# Reading the interface between a minibinder and S1/P1 nuclease

The starting design is a 68-residue minibinder with two helices, modelled against an S1/P1 nuclease from Alistipes.

Target sequence: MPGGNYVPTPEGDAMTFLDDCIAKVEDYRNQNDSTVTVSIRFIVHLVGDMHCPGHVKYPWYKSFKFTLSGKEYGLHNYWDEWALTLSNKWHYLEYGHQLDRCSKREKRDIAEGTPRDWLADSARECRVIYDWTKAGQTLSYEESRDFIIFSYEFAEAQVLKAGYRLAALLNRLFG

Starting binder: MKFDDLARPIINLFMRILQIKRKFSEEVEEKKESGEFDEETLEKLREKAWEEIDKAEDEFISSVLKKF

The two are predicted to dock like this:
């Protein structure tokens, strides 16, 4: 059977694993330092990954290909590698300052909830991508231009949400 | 600890990781185009990317832990 289950972001063992990592960090007084450090690393990885559109899995994602500006892309590699980096806007050290524009209330609203709530939000938001691209589609010149602008803005919003959510989580664990 | 003191470094870290992943993909494409691409070369490139990501994360974690 094809592994075509609809999986919006990491789920199952990944979310249980995230829960375990969080519990270990909460229990740091009874854990050795290396276990806590490794657990923090996995928390960072998993929270970041759930906000990457390429990690939203639909039943057909392995065969999903589309053509943009004469180059063929898979769903995963476009969003992991190209969507944010095509612009070469800033050095990576500038993005936090440049993207952090939300009000205090907006930050609180974005960071509200649990990692499972964040995963569900990411899955819901990523569905809009399929309004732009379909398997096997070749986008016109104008569609490619518009898609690149859309994908850049969408991916920036996801990175921003990941930043606020992980910051809130780490503040809860260490504050 | 202030919310902004963590969010901005986290965003910077995520962008650094994305740029490392792009660099890995560009290197893979270069090797494929040159005809020098095999499984050993892919694994070397993947390990290099993992090491760079691990370093970026370790620097972030060390910085955060100093503040707490």
């Amino acid at each position: 059977m094809p592994g075509g289950n609809y999986v919006p972001t990491p789920e199952g063992d990944a979310m249980t694993f995230l829960d375990d990592c969080i519990a270990k960090v909460e229990d740091y007084r009874n854990q050795n330092d290396s276990t806590v450090t490794v657990s923090i690393r996995f928390i960072v990885h998993l929270v970041g990954d759930m906000h990457c559109p390429g990690h939203v899995k639909y039943p057909w994602y392995k065969s999903f290909k589309f053509t943009l500006s004469g180059k063929e892309y898979g769903l995963h590699n476009y969003w992991d590698e190209w969507a944010l980096t095509l612009s070469n806007k800033w050095h990576y050290l500038e993005y936090g300052h440049q993207l952090d524009r939300c009000s205090k209330r907006e930050k609180r609203d974005i960071a509200e909830g649990t990692p499972r709530d964040w995963l569900a939000d990411s899955a819901r938001e990523c569905r809009v991508i399929y309004d732009w691209t379909k398997a096997g589609q070749t986008l016109s010149y104008e569609e490619s231009r518009d898609f690149i602008i859309f994908s850049y803005e969408f991916a920036e919003a996801q990175v921003l949400k990941a930043g606020y959510r992980l910051a809130a989580l780490l503040n809860r664990l260490f504050g | 600890m202030k919310f902004d003191d963590l969010a901005r470094p986290i965003i910077n870290l995520f962008m650094r990781i994305l740029q490392i992943k792009r660099k890995f993909s560009e290197e893979v494409e270069e090797k494929k185009e040159s005809g020098e691409f095999d499984e050993e070369t892919l694994e070397k490139l993947r390990e290099k990317a993992w090491e760079e990501i691990d370093k970026a994360e370790d620097e972030f974690i060390s910085s955060v832990l100093k503040k707490f």

The binder's first helix lays Ile10, Ile11, Phe14 and Met15 against a largely nonpolar target surface that includes Tyr95, Val159 and Leu166. Its second helix brings acidic side chains to target Arg41 and nonpolar ones to target Ile40, Leu170 and Phe174.

All structures and binding effects here are model predictions, so experiments might tell a different story. Each mutant is built from, and compared with, the incumbent, the best design so far.

## D54P

Q: Binder Asp54 forms a salt bridge with target Arg41. What is your best estimate: does D54P strengthen, weaken or preserve predicted binding?

A: Preserves it, by this estimate, and the starting design stays. Pro54 makes no lasting contact. The bridge seems dispensable, perhaps because binder Glu57 and Asp58 can also pair with that arginine.

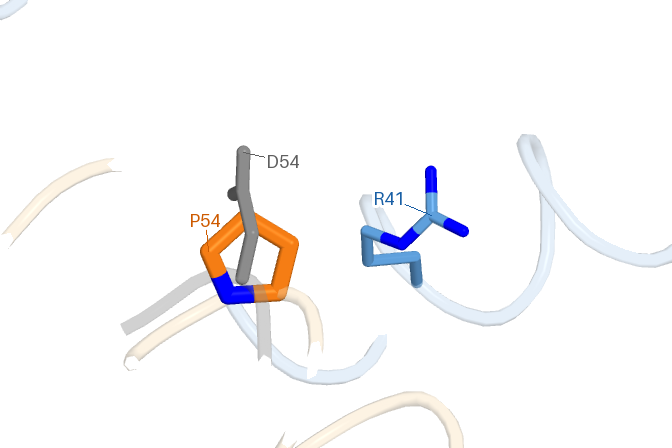
D54P beside target Arg41, with the old side chain gray, the new one orange and target residues blue. Here and below, any dashes link polar atoms that lie close in one sampled model; some don't hold up in repeat predictions, and the text doesn't count them.

## I61L

Q: Binder Ile61 rests against target Thr37, Ile40 and Arg41. Say we introduce I61L. Gain, loss or no real change in predicted binding?

A: No real change is predicted, and the incumbent holds. Leu61 reaches only Ile40, suggesting that an exact fit matters little here.

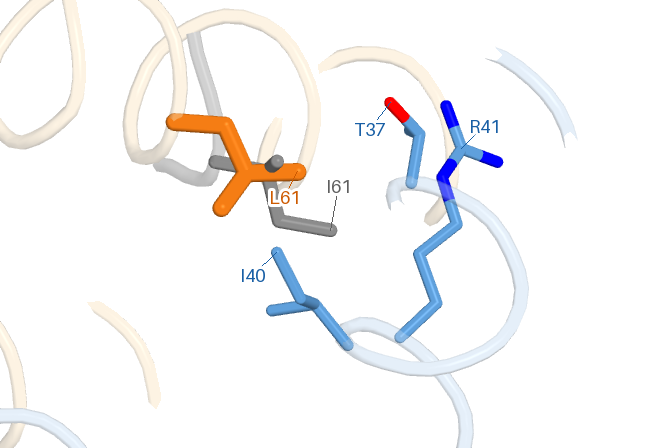
I61L with target Thr37, Ile40 and Arg41.

## I61G

Q: True or false: I61G, removing that same side chain from target Thr37, Ile40 and Arg41, would boost predicted affinity.

A: False; predicted affinity stays level, so Ile61 remains. Gly61 just grazes Thr37 and Ile40. Binder Phe60 now meets target Ile40 and binder Val64 meets target Phe174, which may compensate.

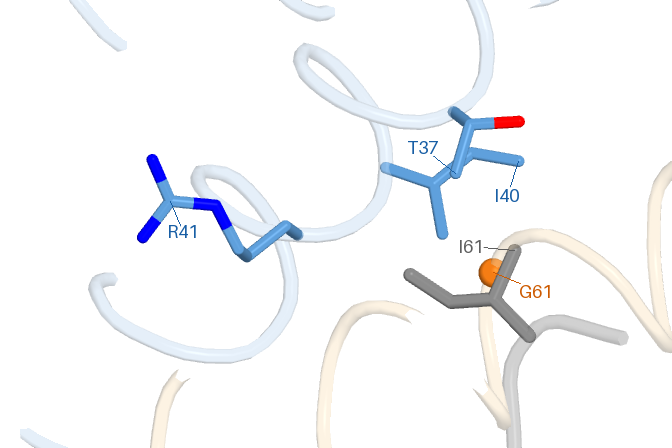
I61G with target Thr37, Ile40 and Arg41.

## M15A/F60L/L65A

Q: Binder Met15 touches target Tyr92, Tyr95 and Val159, while Phe60 touches target Leu170 and Leu65 touches target Phe174. Characterise the predicted effect of M15A/F60L/L65A on binding.

A: Favourable: predicted binding improves, and this mutant becomes the incumbent. Ala15 keeps both tyrosines, while Leu60 and Ala65 make no persistent contact. Binder Lys21 gains a salt bridge to target Asp80 and binder Arg8 a hydrogen bond to target His97, though Asp54 loses its bridge. Smaller side chains may let the helices settle differently, but no single mutation can be credited.

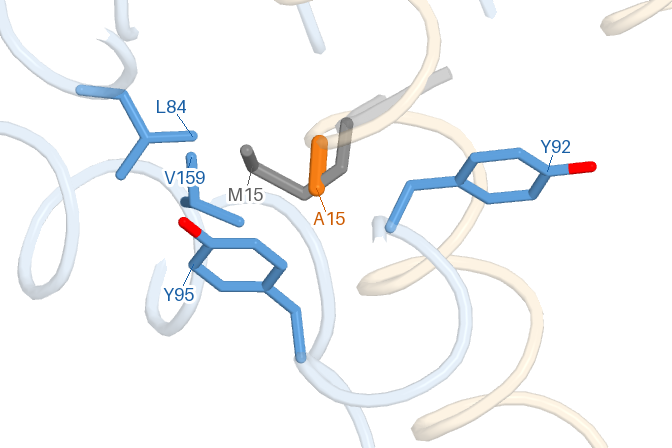
M15A with target Leu84, Tyr92, Tyr95 and Val159.

## F14L/E26D/E57M

Q: Binder Phe14 contacts target Gly48, Ala162, Gly163 and Leu166. Glu26 touches target Trp82, and Glu57 meets target Val44 and hydrogen-bonds to His45. Characterise the predicted binding outcome of F14L/E26D/E57M.

A: Unchanged binding is predicted, and the incumbent stays. Leu14 contacts target Val159, Ala162 and Leu166, and Asp26 brushes Trp82. Met57 lies along Arg41, Val44 and His45 without the hydrogen bond. Leucine probably preserves enough of the nonpolar contact at position 14.

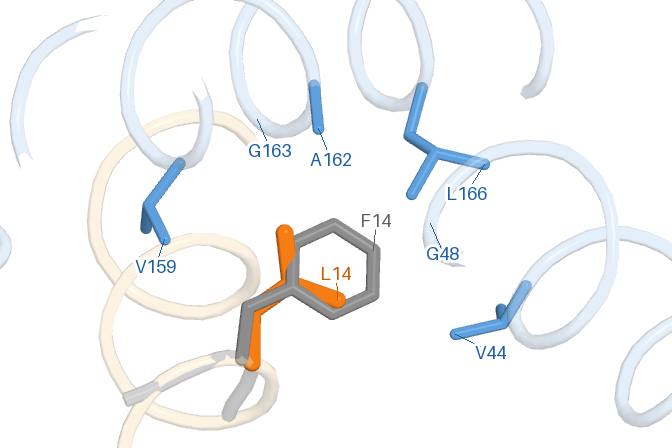
F14L with target Val44, Gly48, Val159, Ala162, Gly163 and Leu166.

## R8E/E57A

Q: Binder Arg8 touches target Gly96, hydrogen-bonds to His97 and pairs with Asp100, while Glu57 meets target Val44 and His45. Would you estimate that R8E/E57A strengthens, weakens or preserves binding?

A: Preserves it, by this estimate, so neither mutation is kept. Glu8 puts a negative charge near Asp100, and Ala57 loses contact. The contacts do not readily explain this tolerance.

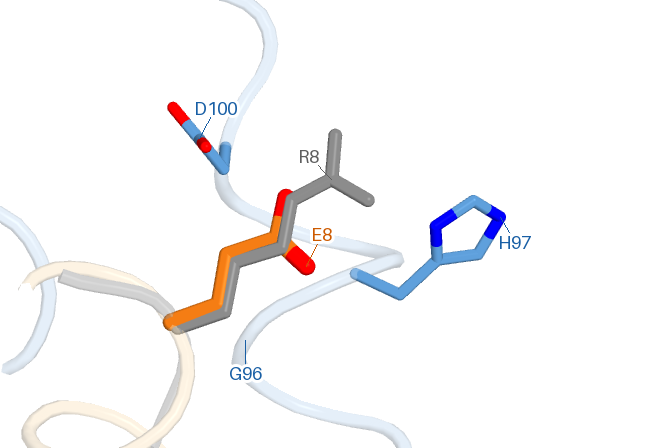
R8E with target Gly96, His97 and Asp100.

## I11Y

Q: Binder Ile11 sits against target Tyr95, Gly96 and Leu160. Say we engineer in I11Y. Gain, loss or no real change in predicted binding?

A: A large predicted loss, and Ile11 stays. Tyr11 spreads to target Leu99, Asp100, Val159, Gly163 and Tyr164 and hydrogen-bonds to the Leu160 backbone. However, binder Asn12 loses its bond to the target's Leu93 backbone, and binder Ser25 and Glu26 lose contacts. The ring is probably too bulky for the helix to seat properly, despite touching more of the target.

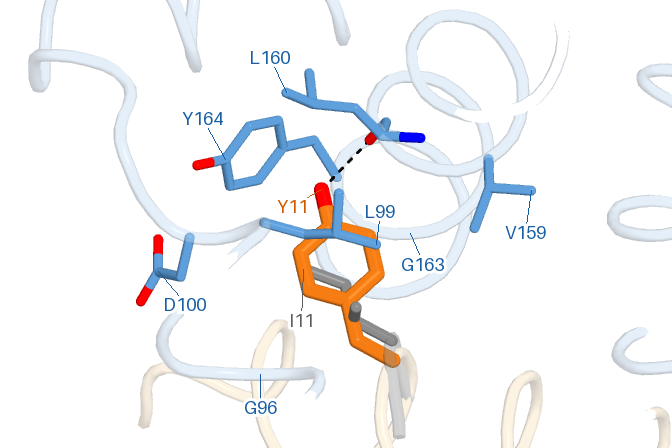
I11Y with target Gly96, Leu99, Asp100, Val159, Leu160, Gly163 and Tyr164.

## D4E/S25R/D58P

Q: Binder Asp4 grazes target Lys107, Ser25 hydrogen-bonds to target Glu81, and Asp58 pairs with target Arg41. True or false: D4E/S25R/D58P would boost predicted affinity.

A: False; predicted affinity goes down, and the mutant is dropped. Arg25 forms a salt bridge with Glu81, but Glu4 and Pro58 make no lasting contact, and binder Glu29 loses its bridge to target Lys71. Proline may disturb the second helix, although that helix tolerates one at position 54 and the cause is not isolated.

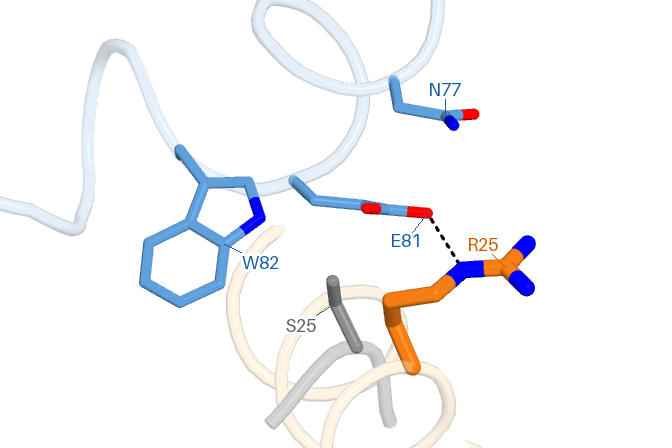
S25R with target Asn77, Glu81 and Trp82.

## K2N/I10M

Q: Binder Lys2 lightly touches target Asn171, and Ile10 lies against target Gly163, Leu166 and Ala167. Characterise the predicted effect of K2N/I10M on binding.

A: Neutral: predicted binding is unaltered, and the incumbent holds. Asn2 remains marginal, while Met10 keeps the old contacts and adds target Leu170. This patch apparently accepts either nonpolar side chain.

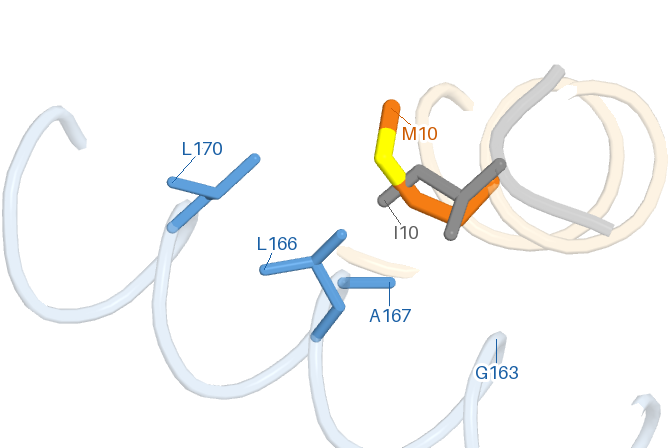
I10M with target Gly163, Leu166, Ala167 and Leu170.

## F14D/L18M/E26R

Q: Binder Phe14 occupies the target patch around Gly48, Ala162 and Leu166, while Leu18 touches target Leu84 and Glu26 touches target Trp82. Characterise the predicted binding outcome of F14D/L18M/E26R.

A: Impaired binding is predicted, so none is kept. Asp14 touches only target Val159, Met18 spreads from target Asp80 to Thr85, and Arg26 loses contact. A short, charged side chain on a nonpolar patch is a plausible cause, since leucine is tolerated there, but the other mutations may contribute.

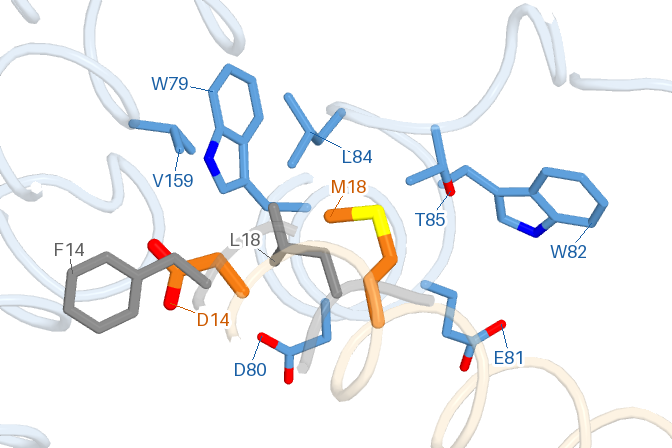
L18M and F14D with target Trp79, Asp80, Glu81, Trp82, Leu84, Thr85 and Val159.

## V64I

Q: Binder Val64 leans on target Phe174. By your best estimate, does V64I strengthen, weaken or preserve binding?

A: Preserves it, by this estimate, and Val64 stays. Ile64 meets the same ring, so its extra carbon seems to add little.

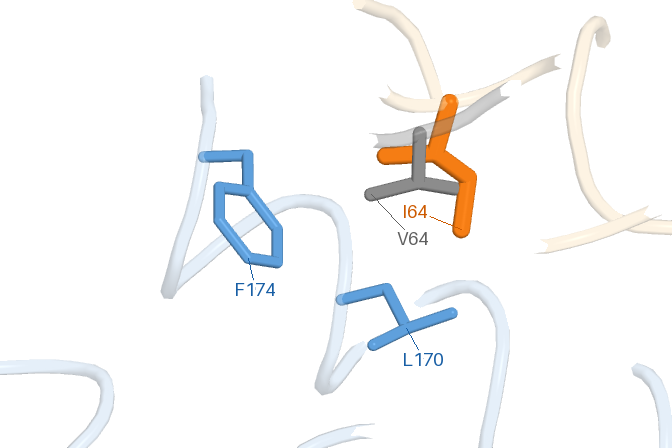
V64I with target Leu170 and Phe174.

## L18R/E57Y

Q: Binder Leu18 touches target Leu84, and Glu57 contacts target Val44 and hydrogen-bonds to His45. Say we introduce L18R/E57Y. Gain, loss or no real change in predicted binding?

A: A predicted gain, making this the incumbent. Arg18 keeps Leu84 and reaches target Cys52. Tyr57 retains the hydrogen bond and covers target Arg41, Val44 and His45. Arginine's reach and tyrosine's broad ring with its polar tip may both help, but their contributions cannot be separated.

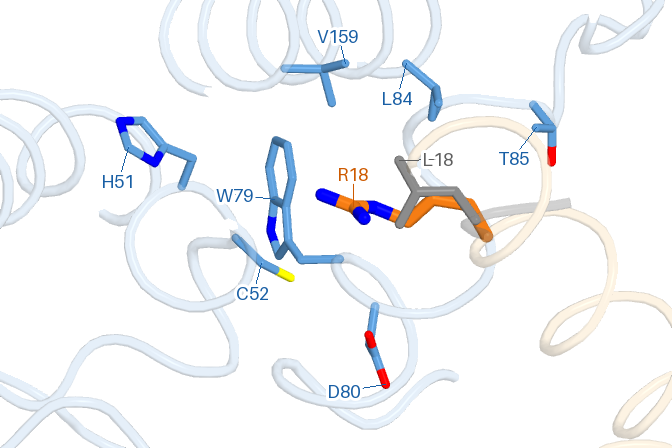
L18R with target His51, Cys52, Trp79, Asp80, Leu84, Thr85 and Val159.

## A7H

Q: Binder Ala7 touches target Tyr164. True or false: A7H would boost predicted affinity.

A: False; predicted affinity stays level, and Ala7 remains. His7 keeps Tyr164, adds target Gly163 and hydrogen-bonds to target Asp100. The new bond may merely repay the cost of displacing water from these polar groups.

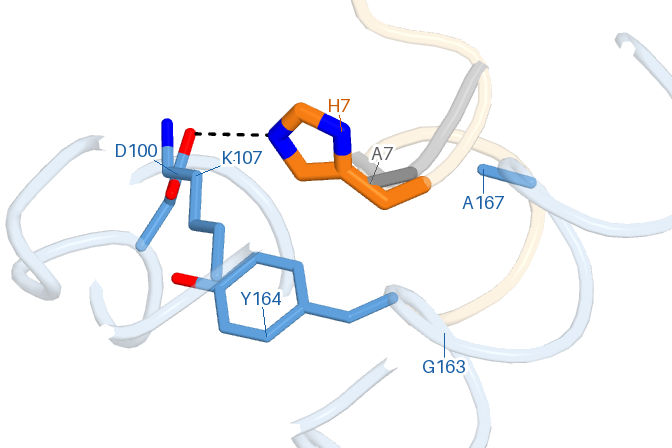
A7H with target Asp100, Lys107, Gly163, Tyr164 and Ala167.

## F68I

Q: Binder Phe68, the terminal residue, contacts target Tyr28 and Phe174. Characterise the predicted effect of F68I on binding.

A: Favourable: predicted binding improves, and F68I joins the incumbent. Ile68 keeps both partners, but the binder's other end shifts. Its Phe3 leaves target Lys107, Tyr164 and Ala167 for Leu170, while its Met1 and Lys2 engage target Asn171. The smaller side chain may make room for this rearrangement.

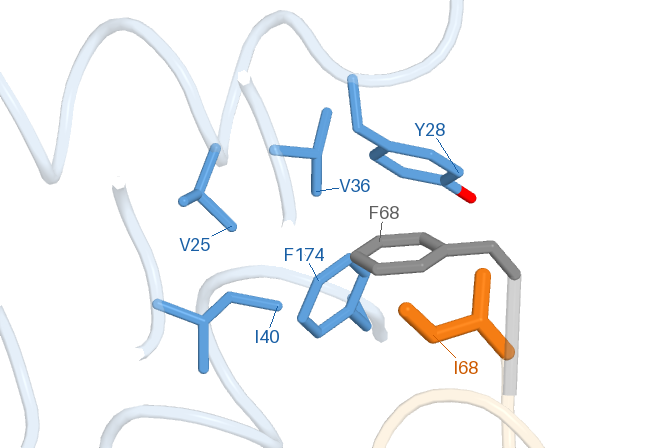
F68I with target Val25, Tyr28, Val36, Ile40 and Phe174.

## F3Y/I68M

Q: Binder Phe3 contacts target Leu170, Asn171 and Phe174, and Ile68 contacts target Tyr28 and Phe174. Characterise the predicted binding outcome of F3Y/I68M.

A: Unchanged binding is predicted, and the incumbent holds. Tyr3 and Met68 keep the same partners, including position 3's backbone hydrogen bond to Asn171. Both positions seem to accept chemically similar replacements.

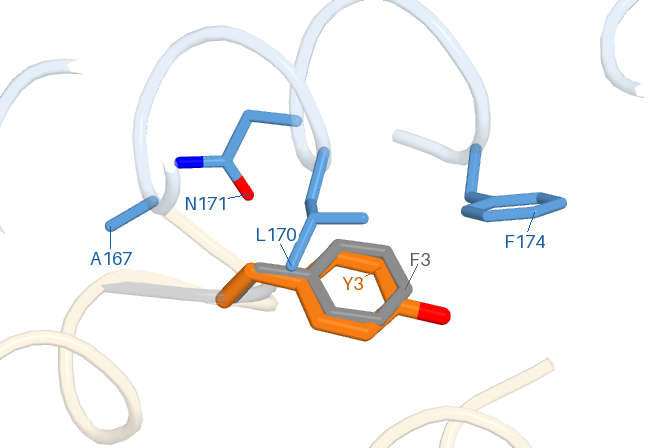
F3Y with target Ala167, Leu170, Asn171 and Phe174.

## I11V/R16F

Q: Binder Ile11 contacts target Tyr95, Gly96, Val159 and Leu160, while Arg16 rests on target Tyr92. Would you estimate that I11V/R16F strengthens, weakens or preserves binding?

A: Preserves it, by this estimate, so neither is adopted. Val11 and Phe16 keep the same partners. Compact valine apparently fits a site where tyrosine is too large.

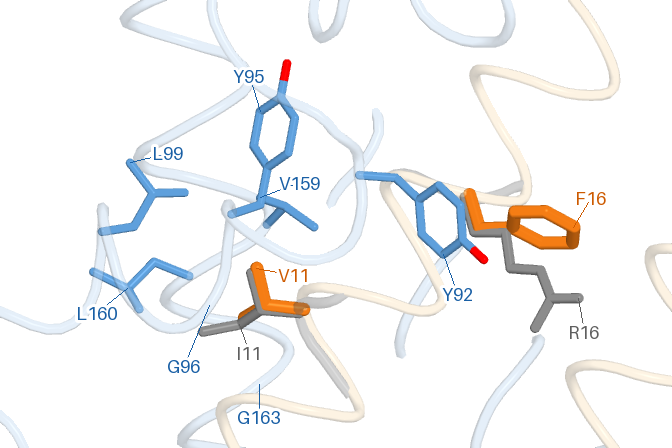
I11V and R16F with target Tyr92, Tyr95, Gly96, Leu99, Val159, Leu160 and Gly163.

## The final design

The best design carries M15A/L18R/E57Y/F60L/L65A/F68I. Its predicted binding is far better than the starting design's, and its interface is modelled with confidence.

Final binder: MKFDDLARPIINLFARIRQIKRKFSEEVEEKKESGEFDEETLEKLREKAWEEIDKAYDELISSVAKKI

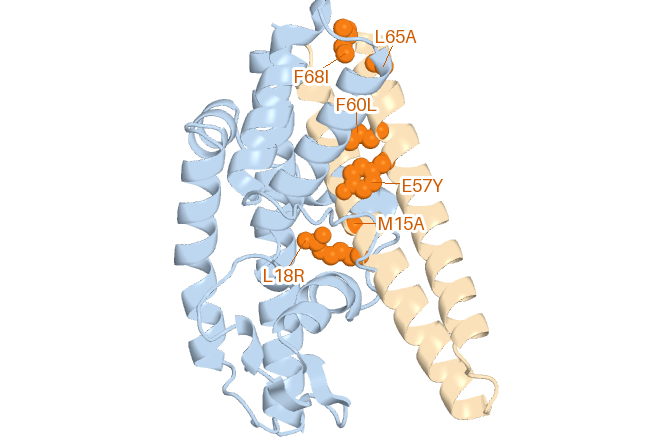
The final complex, with the target pale blue, the binder pale orange and side chains that differ from the start as orange spheres.

## What this target wants

The predictions favour a nonpolar core on the binder's first helix. Position 11 suits compact isoleucine or valine against target Tyr95, Gly96, Val159 and Leu160. Position 14 takes phenylalanine or leucine, position 10 takes isoleucine or methionine, and alanine suffices at 15.

Around that core, the best model has binder Asn12 bonded to the target backbone, Arg18 reaching target Cys52 and Leu84, and Lys21 paired with target Asp80. Binder Tyr57, which arrives together with Arg18, covers target Arg41, Val44 and His45. Near target Phe174, the predictions favour isoleucine over phenylalanine at binder position 68, alongside an aromatic residue at 3.

The clearest thing to avoid is a bulky ring such as tyrosine at binder position 11. Aspartate at 14 and proline at 58 are also suspect, though each appears only with other mutations. Positions 54 and 61 look forgiving, and extra contacts alone do not guarantee better predicted binding.